The target is a deazaflavin-dependent oxidoreductase of the nitroreductase family, from Actinomycetes. The site combines largely nonpolar helical surfaces with neighbouring strands and loops, and includes several arginines.

Target sequence: MLRRALRAPVRLYRRDLGWLLGHRFLYLVHRGRDSGRLRETVLEVVRYRPDTGEVVVVSGWGTRSQWYRNITSSPAVEVRVGRQHYRHPRQRVLDESETADLLAGYVRKHPHVARALARTTGWPLLTPEGRAELARRLPAVSFTPRDHVGSA

The starting design is an 88-residue minibinder: EDEELVQIKIIFLFLIEELRPYEKSSKVAAKIIKQLKKLIPQKGGYAKKDLKELLGLAKEAKKDPKLAKYADIIIVAAEELIEERDNS

Computed backbone of the complex, before any changes:
């Protein structure tokens, strides 16, 4: 069942074990745009910048992804990554050029994961032309903490 | 394929990356890697028997301090996925 599959990684974060996934995944709390109910989603971190705390995720189903639609309607309530809790993080949707660069960086850093993901999903992740096409369809979202000391 | 199932497959791929340094020195780590590779291509959900085998391997791996944190991730994930099959 789809809902129960989502609960598996969410349960790690609810049990305060999410730090075991390091900066490779994050836990997003977002508000349902119709219901107003809080929702929880675990996403792969495609880029992490330790100097600013920036984490970037990609909506693999484009603008149809429920978590993406929710955070564009009402900003993310919380992001947990590593041992960090970003309450009401700054969020920004990356442009097409930034997204293509993001995907290229991901393939360089995790070539075996990228190959397996391309095979599993059919996403044309492994060629520059395929990444440009994905960047036109798939929004990428950056989250950073609202720490005025850590902000540049 | 469902976006949420893709995220679980990415977690399995992450675990393979993290366990690879132990593959030659730990038989249970090698077995976990093999079992994760068996699960990843399954469509529409995962066979309950394969999840139960993964769970058993993770419980064995938890006895090794070097593997315990990865075992904890697998135990939580496998138990939830098995429960989903039982309640479907």
């Amino acid at each position: 069942m789809l809902r129960r599959a989502l609960r598996a990684p969410v349960r790690l974060y609810r049990r305060d074990l999410g730090w075991l996934l390091g900066h490779r995944f994050l836990y997003l709390v977002h508000r349902g745009r119709d219901s107003g109910r809080l929702r929880e989603t675990v996403l792969e971190v495609v880029r992490y910048r330790p100097d600013t705390g920036e984490v970037v995720v990609v909506s693999g189903w484009g603008t149809r992804s429920q978590w993406y639609r929710n955070i564009t309607s009402s900003p993310a309530v919380e992001v947990r990554v590593g041992r960090q809790h970003y309450r009401h993080p700054r969020q920004r949707v990356l442009d097409e050029s930034e997204t293509a660069d993001l995907l290229a960086g991901y393939v360089r850093k995790h070539p075996h994961v990228a190959r397996a993901l391309a095979r599993t999903t059919g996403w044309p992740l492994l060629t520059p032309e395929g990444r440009a096409e994905l960047a036109r369809r798939l929004p990428a979202v950056s989250f950073t903490p609202r720490d005025h000391v850590g902000s540049a | 394929e469902d976006e949420e199932l893709v995220q679980i497959k990415i977690i399995f791929l992450f675990l393979i990356e993290e366990l690879r340094p132990y593959e030659k020195s730990s038989k249970v780590a090698a077995k976990i890697i093999k079992q994760l590779k068996k699960l990843i291509p399954q469509k529409g959900g995962y066979a309950k028997k394969d999840l139960k085998e993964l769970l058993g391997l993770a419980k064995e791996a938890k006895k090794d301090p070097k593997l315990a944190k990865y075992a904890d991730i697998i135990i939580v994930a496998a138990e939830e996925l098995i429960e989903e099959r039982d309640n479907s």

All structures and outcomes here are computed predictions, with nothing measured at the bench.

The binder's first helix lies against the target's Pro9, Phe25, Trp61 and Leu117, while its fourth covers the target's Ala8, Arg11, Leu12 and Leu20. Each variant mutates the binder from the baseline, meaning the best design so far, and its mutations are kept only if it improves on that design.

Mutating lysine 69 to tryptophan is predicted to be strongly deleterious. Lys69, on the fourth helix, rests against the target's Leu20. The variant cannot be placed reliably on the target, so there are no new contacts to read; the rigid ring may simply not fit.

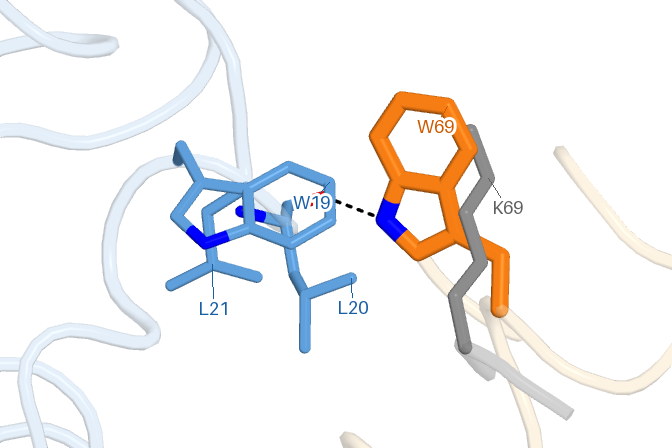
Lysine 69 to tryptophan, with the old side chain gray, the new one orange, and target Trp19, Leu20 and Leu21 blue. These views use one predicted model apiece and draw its polar contacts as dashes; some don't hold up in repeat predictions, and the text doesn't count them.

Mutating isoleucine 10 to glutamine is predicted to be beneficial. On the first helix, Gln10 retains the isoleucine's packing against the target's Phe25, Glu44 and Leu117 and adds a hydrogen bond to Glu44. An amide probably suits that acidic neighbour better than a hydrocarbon does. The binder's Leu13 also reaches target Leu117, and this becomes the baseline.

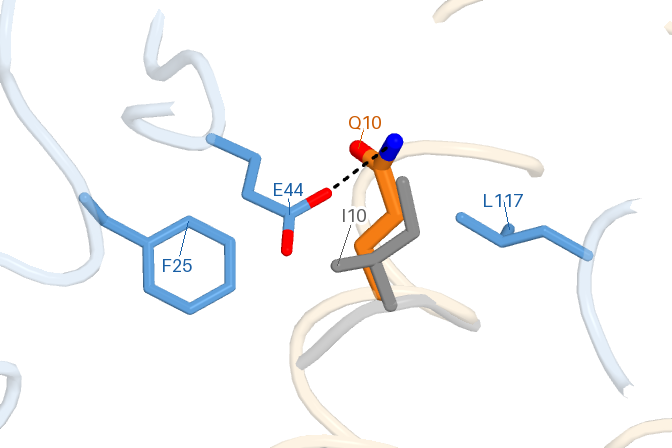
Isoleucine 10 to glutamine, beside target Phe25, Glu44 and Leu117.

With aspartate 2 to glutamate, glutamate 3 to threonine and asparagine 87 to tyrosine, the modelled interface deteriorates sharply. Position 2 trades a salt bridge to target Arg3 for packing on target Trp61. Thr3 only grazes that tryptophan and lacks the glutamate's hydrogen bonds to target Ser65 and Trp67, while Tyr87 finds no lasting partner. The binder shifts, and its Glu4 and Val6 lose packing. The missing hydrogen bonds are a plausible cause, though no mutation is isolated.

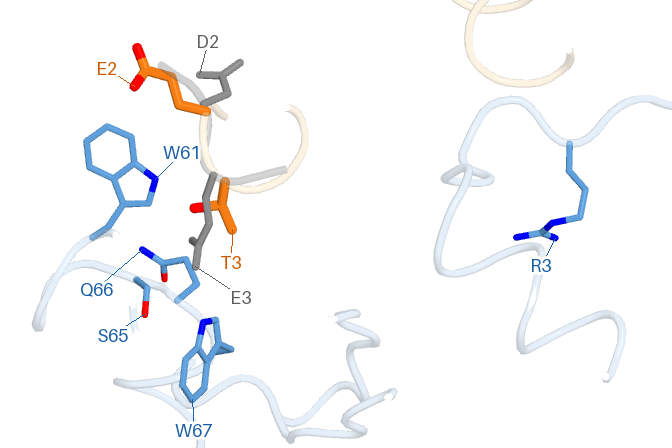
Glutamate 3 to threonine and aspartate 2 to glutamate, near target Arg3, Trp61, Ser65 and Trp67.

With valine 6 to leucine, the modelled interface improves. This first-helix position stays on the target's Trp61 but exchanges Thr121 for Trp123, and the binder's Gln7 picks up target Val42. The longer side chain seems better able to span the tryptophans. Leu6 is carried forward.

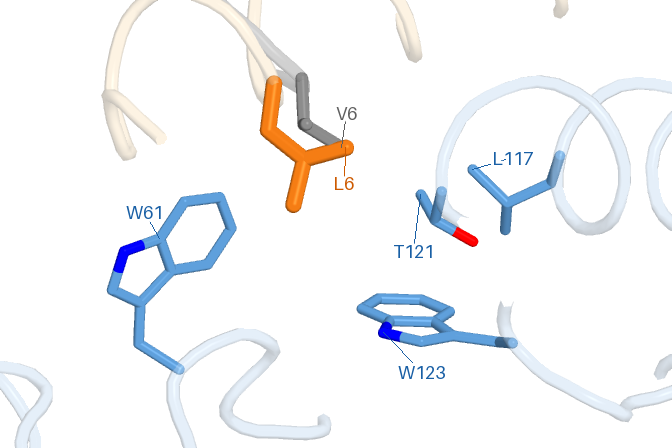
Valine 6 to leucine, among target Trp61, Leu117, Thr121 and Trp123.

Alanine 77 to glycine, in the fourth helix, is predicted to be neutral. Either residue merely brushes the target's Ala8, so the methyl group apparently contributes little.

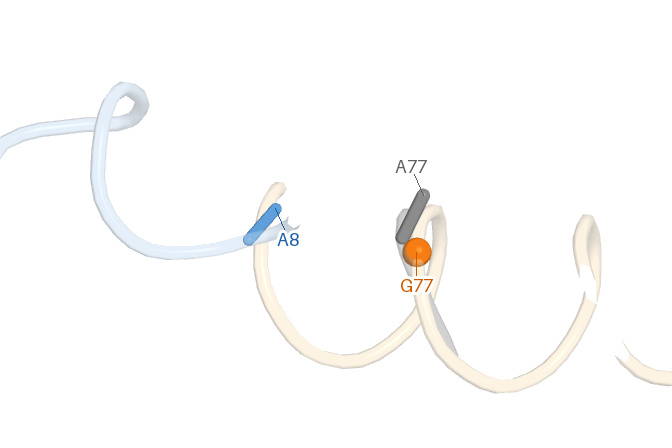
Alanine 77 to glycine, opposite target Ala8.

Combining lysine 9 to threonine, isoleucine 40 to asparagine and isoleucine 73 to leucine is predicted to be strongly deleterious. Positions 9 and 40 only skim the target's Thr120 beforehand, and Asn40 loses even that. Leu73 keeps target Leu20 and Leu21 and adds Leu12; the binder's Gln42 gains target Thr120, while its Val76 loses target Arg11. These contacts do not explain so large a decline, and the blame cannot be assigned.

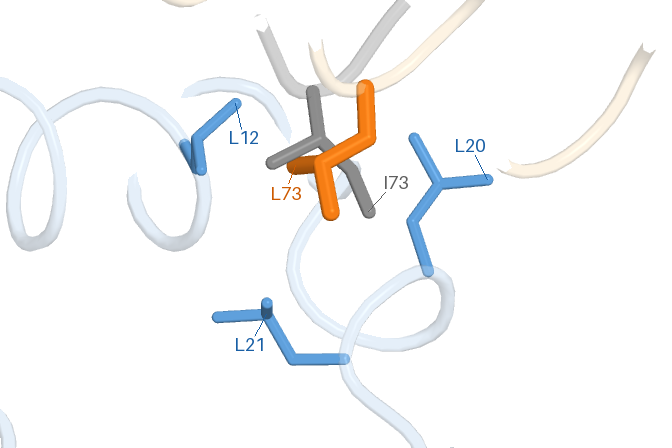
Isoleucine 73 to leucine, with target Leu12, Leu20 and Leu21.

Leucine 13 to phenylalanine leaves the modelled interface about as good as before. Both side chains lie on the target's Val113, Ala116 and Leu117, a patch that seems to accept either hydrophobic shape. The binder's Leu6 gains target Thr121 without evident benefit.

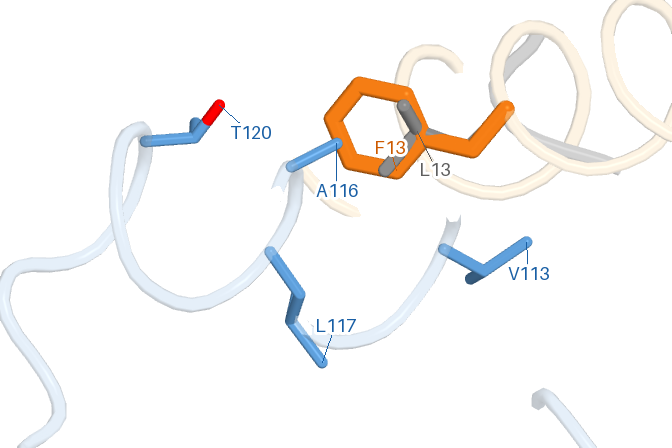
Leucine 13 to phenylalanine, against target Val113, Ala116 and Leu117.

Near the binder's C-terminus, asparagine 87 to methionine is predicted to be neutral. The asparagine has no consistent partner, whereas methionine reaches the target's Arg4, but the binder's Lys69 leaves target Leu20. These changes may offset each other, or both may be minor.

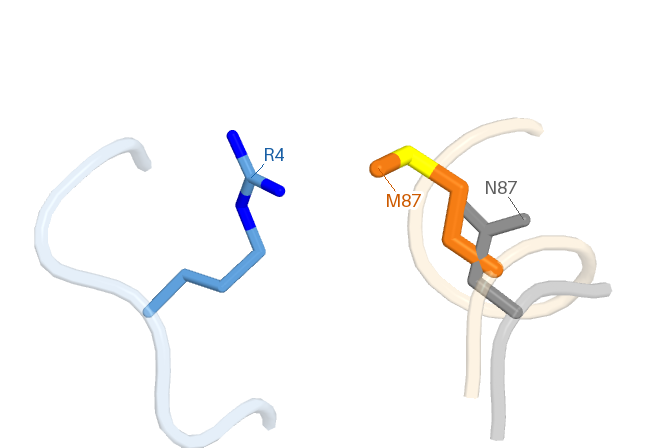
Asparagine 87 to methionine, near target Arg4.

For leucine 5 to isoleucine, the prediction is neutral. Although it belongs to the first helix, this position makes no persistent target contact with either side chain.

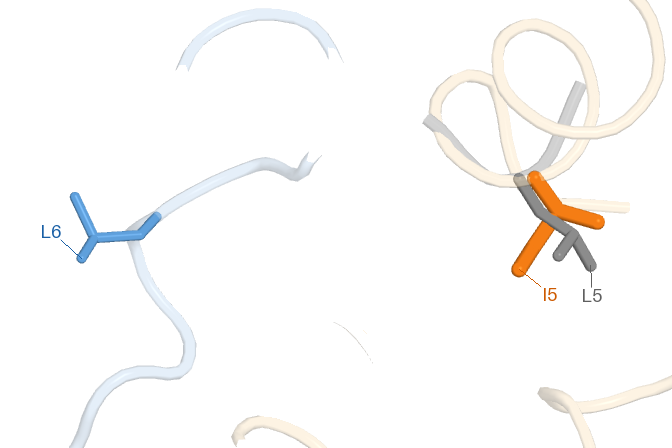
Leucine 5 to isoleucine, shown with target Leu6.

When glutamate 1 to asparagine, aspartate 2 to glutamate and alanine 77 to methionine come together, the modelled interface improves. Position 1 gives up a backbone hydrogen bond to target Trp61, while Glu2 now packs against that ring. Met77 covers the target's Ala8, Pro9 and Leu12, where alanine hardly reached Ala8. The binder's Glu84 also gains packing, a salt bridge and a backbone hydrogen bond at target Arg4. Better nonpolar filling by methionine is an attractive explanation, but the credit belongs to the set, and all three enter the baseline.

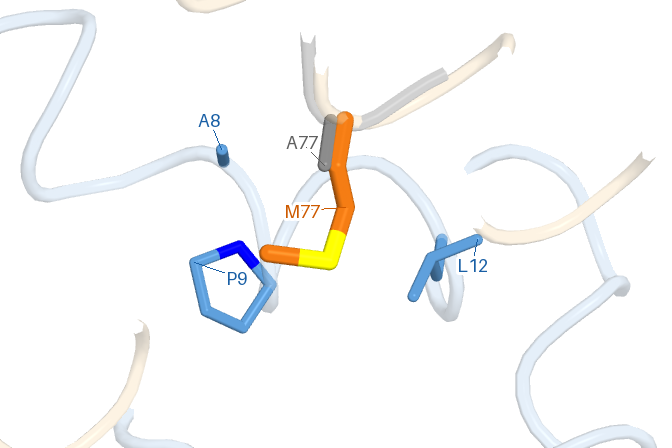
Alanine 77 to methionine, with target Ala8, Pro9 and Leu12.

Glutamate 80 to glutamine is predicted to be neutral. Packing against the target's Ala8 and Arg11 survives, but the salt bridge to Arg11 goes, as do the contacts between binder Glu84 and target Arg4. These charge pairs appear dispensable, perhaps because water competes for them.

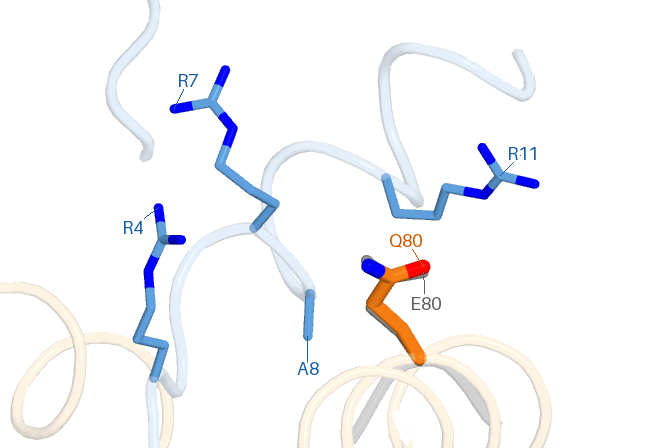
Glutamate 80 to glutamine, alongside target Arg4, Arg7, Ala8 and Arg11.

Changing arginine 85 to isoleucine makes no appreciable difference to the prediction. Contact with the target's Leu2 disappears, binder Leu81 leaves target Ala5, and binder Glu84 moves a hydrogen bond from the backbone of target Arg4 to that of Arg7. This end of the interface seems to rearrange at little cost.

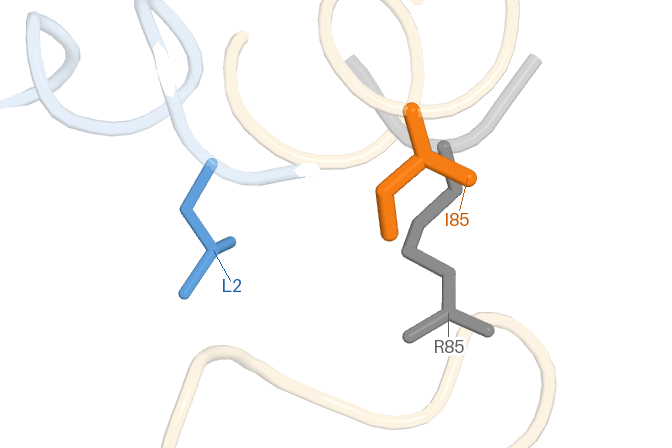
Arginine 85 to isoleucine, beside target Leu2.

Methionine 77 to arginine is predicted to be strongly deleterious. Arginine keeps the target's Ala8 but loses Pro9 and Leu12, and binder Ile8 comes away from target Leu6 and Pro9. A new salt bridge from binder Glu83 to target Arg11 does not compensate. Since alanine and glycine are tolerated here in an earlier baseline, the likely problem goes beyond lost packing: a bulky positive group enters a nonpolar patch flanked by target arginines.

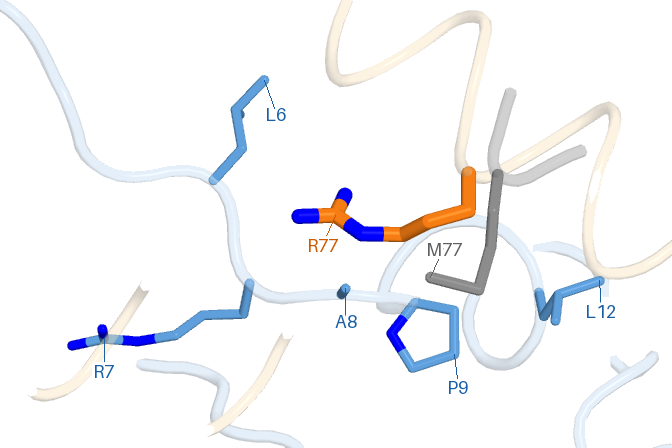
Methionine 77 to arginine, among target Leu6, Arg7, Ala8, Pro9 and Leu12.

Shortening glutamate 17 to aspartate is predicted to be neutral. This first-helix residue keeps the target's Val113 but loses its salt bridge to Arg24 and its hydrogen bond and packing with His110. Binder Arg20 gains target His112, and contacts at the end of the fourth helix reshuffle. The glutamate's polar interactions look replaceable.

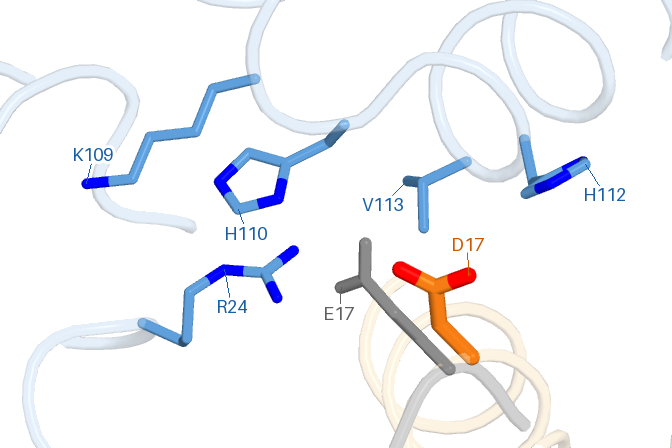
Glutamate 17 to aspartate, near target Arg24, His110, His112 and Val113.

With phenylalanine 14 to aspartate, the modelled interface deteriorates severely. The ring lies against the target's Leu21, Arg24 and Phe25. Aspartate forms a salt bridge to Arg24, but loses Leu21 and sits close to the like charge of target Glu44, while binder Leu13 loses target Val113. Repulsion and lost hydrophobic burial probably outweigh the new ion pair.

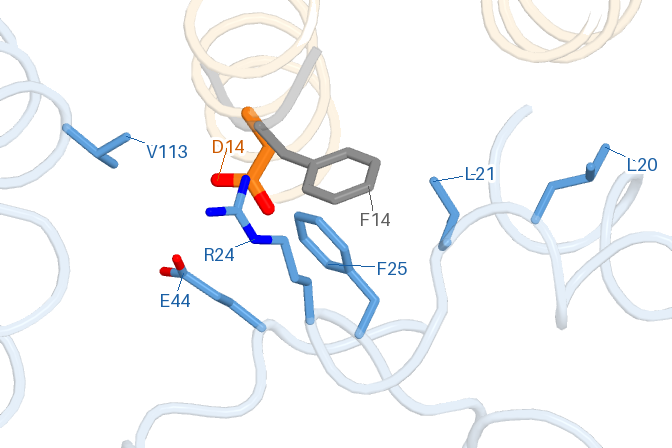
Phenylalanine 14 to aspartate, with target Leu21, Arg24, Phe25 and Glu44.

Glutamate 84 to aspartate is predicted to be neutral. Glutamate packs against the target's Arg4 and Ala5, hydrogen bonds to their backbone and pairs with the arginine's charge; aspartate sustains none of this. A well-connected residue can apparently matter little at the rim.

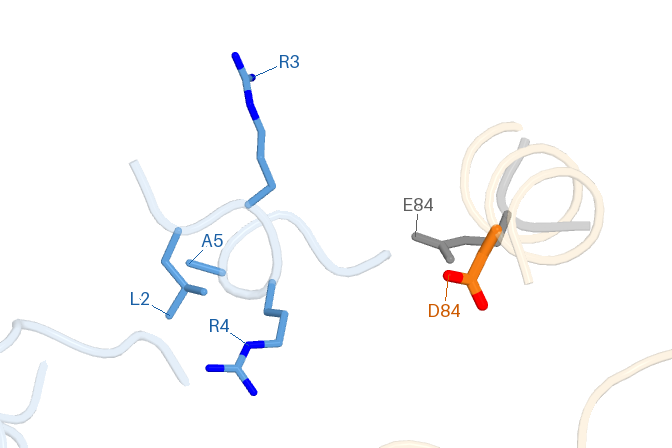
Glutamate 84 to aspartate, beside target Leu2, Arg3, Arg4 and Ala5.

A variant carrying isoleucine 11 to valine, phenylalanine 14 to lysine and isoleucine 73 to leucine is predicted to be strongly deleterious. The original residues together cover the target's Pro9, Leu20, Leu21, Arg24 and Phe25, and the variant has no trustworthy bound arrangement. A charge replacing Phe14 is suspect, given the aspartate result, but Leu73 also appears in another poor variant, and Val11 is not tested alone.

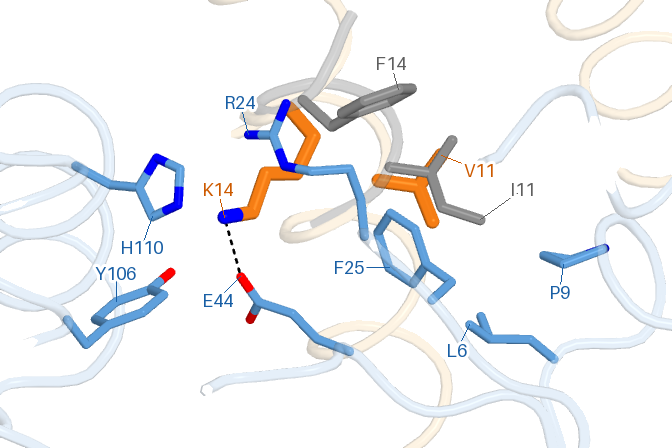
Phenylalanine 14 to lysine and isoleucine 11 to valine, near target Pro9, Arg24, Phe25 and Glu44.

The best design overall carries Asn1, Glu2, Leu6, Gln10 and Met77. It is predicted to be far better than the start, with a confidently modelled interface.

Final sequence: NEEELLQIKQIFLFLIEELRPYEKSSKVAAKIIKQLKKLIPQKGGYAKKDLKELLGLAKEAKKDPKLAKYADIIIVMAEELIEERDNS

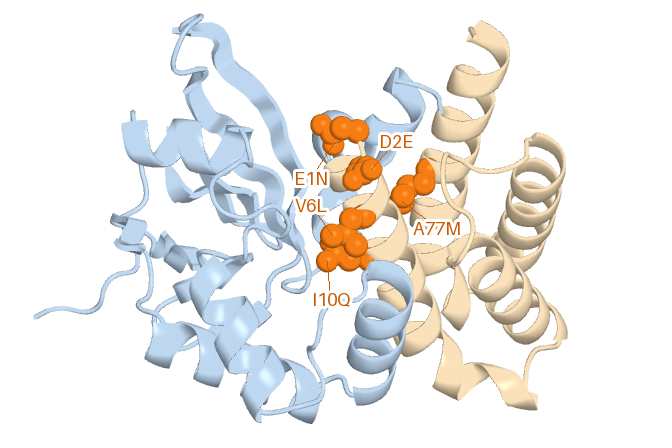
The final complex, with the target pale blue, the binder pale orange, and side chains that differ from the start as orange spheres.

The predictions favor a binder that presents a hydrophobic face across its first and fourth helices, with a few well-placed polar groups. On the first helix, that means leucine at 6 against target Trp61 and Trp123, glutamine at 10 to hydrogen bond with target Glu44, and Ile11 and Phe14 over target Leu21 and Phe25. Position 13 takes leucine or phenylalanine. Evidence from combined mutations, which is less direct, supports keeping Glu3 for target Ser65 and Trp67, Ile73 for target Leu20 and Leu21, and Met77 for target Ala8, Pro9 and Leu12.

The clearest things to avoid are charged side chains at binder positions 14 and 77, and tryptophan at 69. The salt bridges from binder positions 17, 80 and 84 can each be lost with little predicted effect, so the models favor protecting the nonpolar centre over adding charge pairs around it.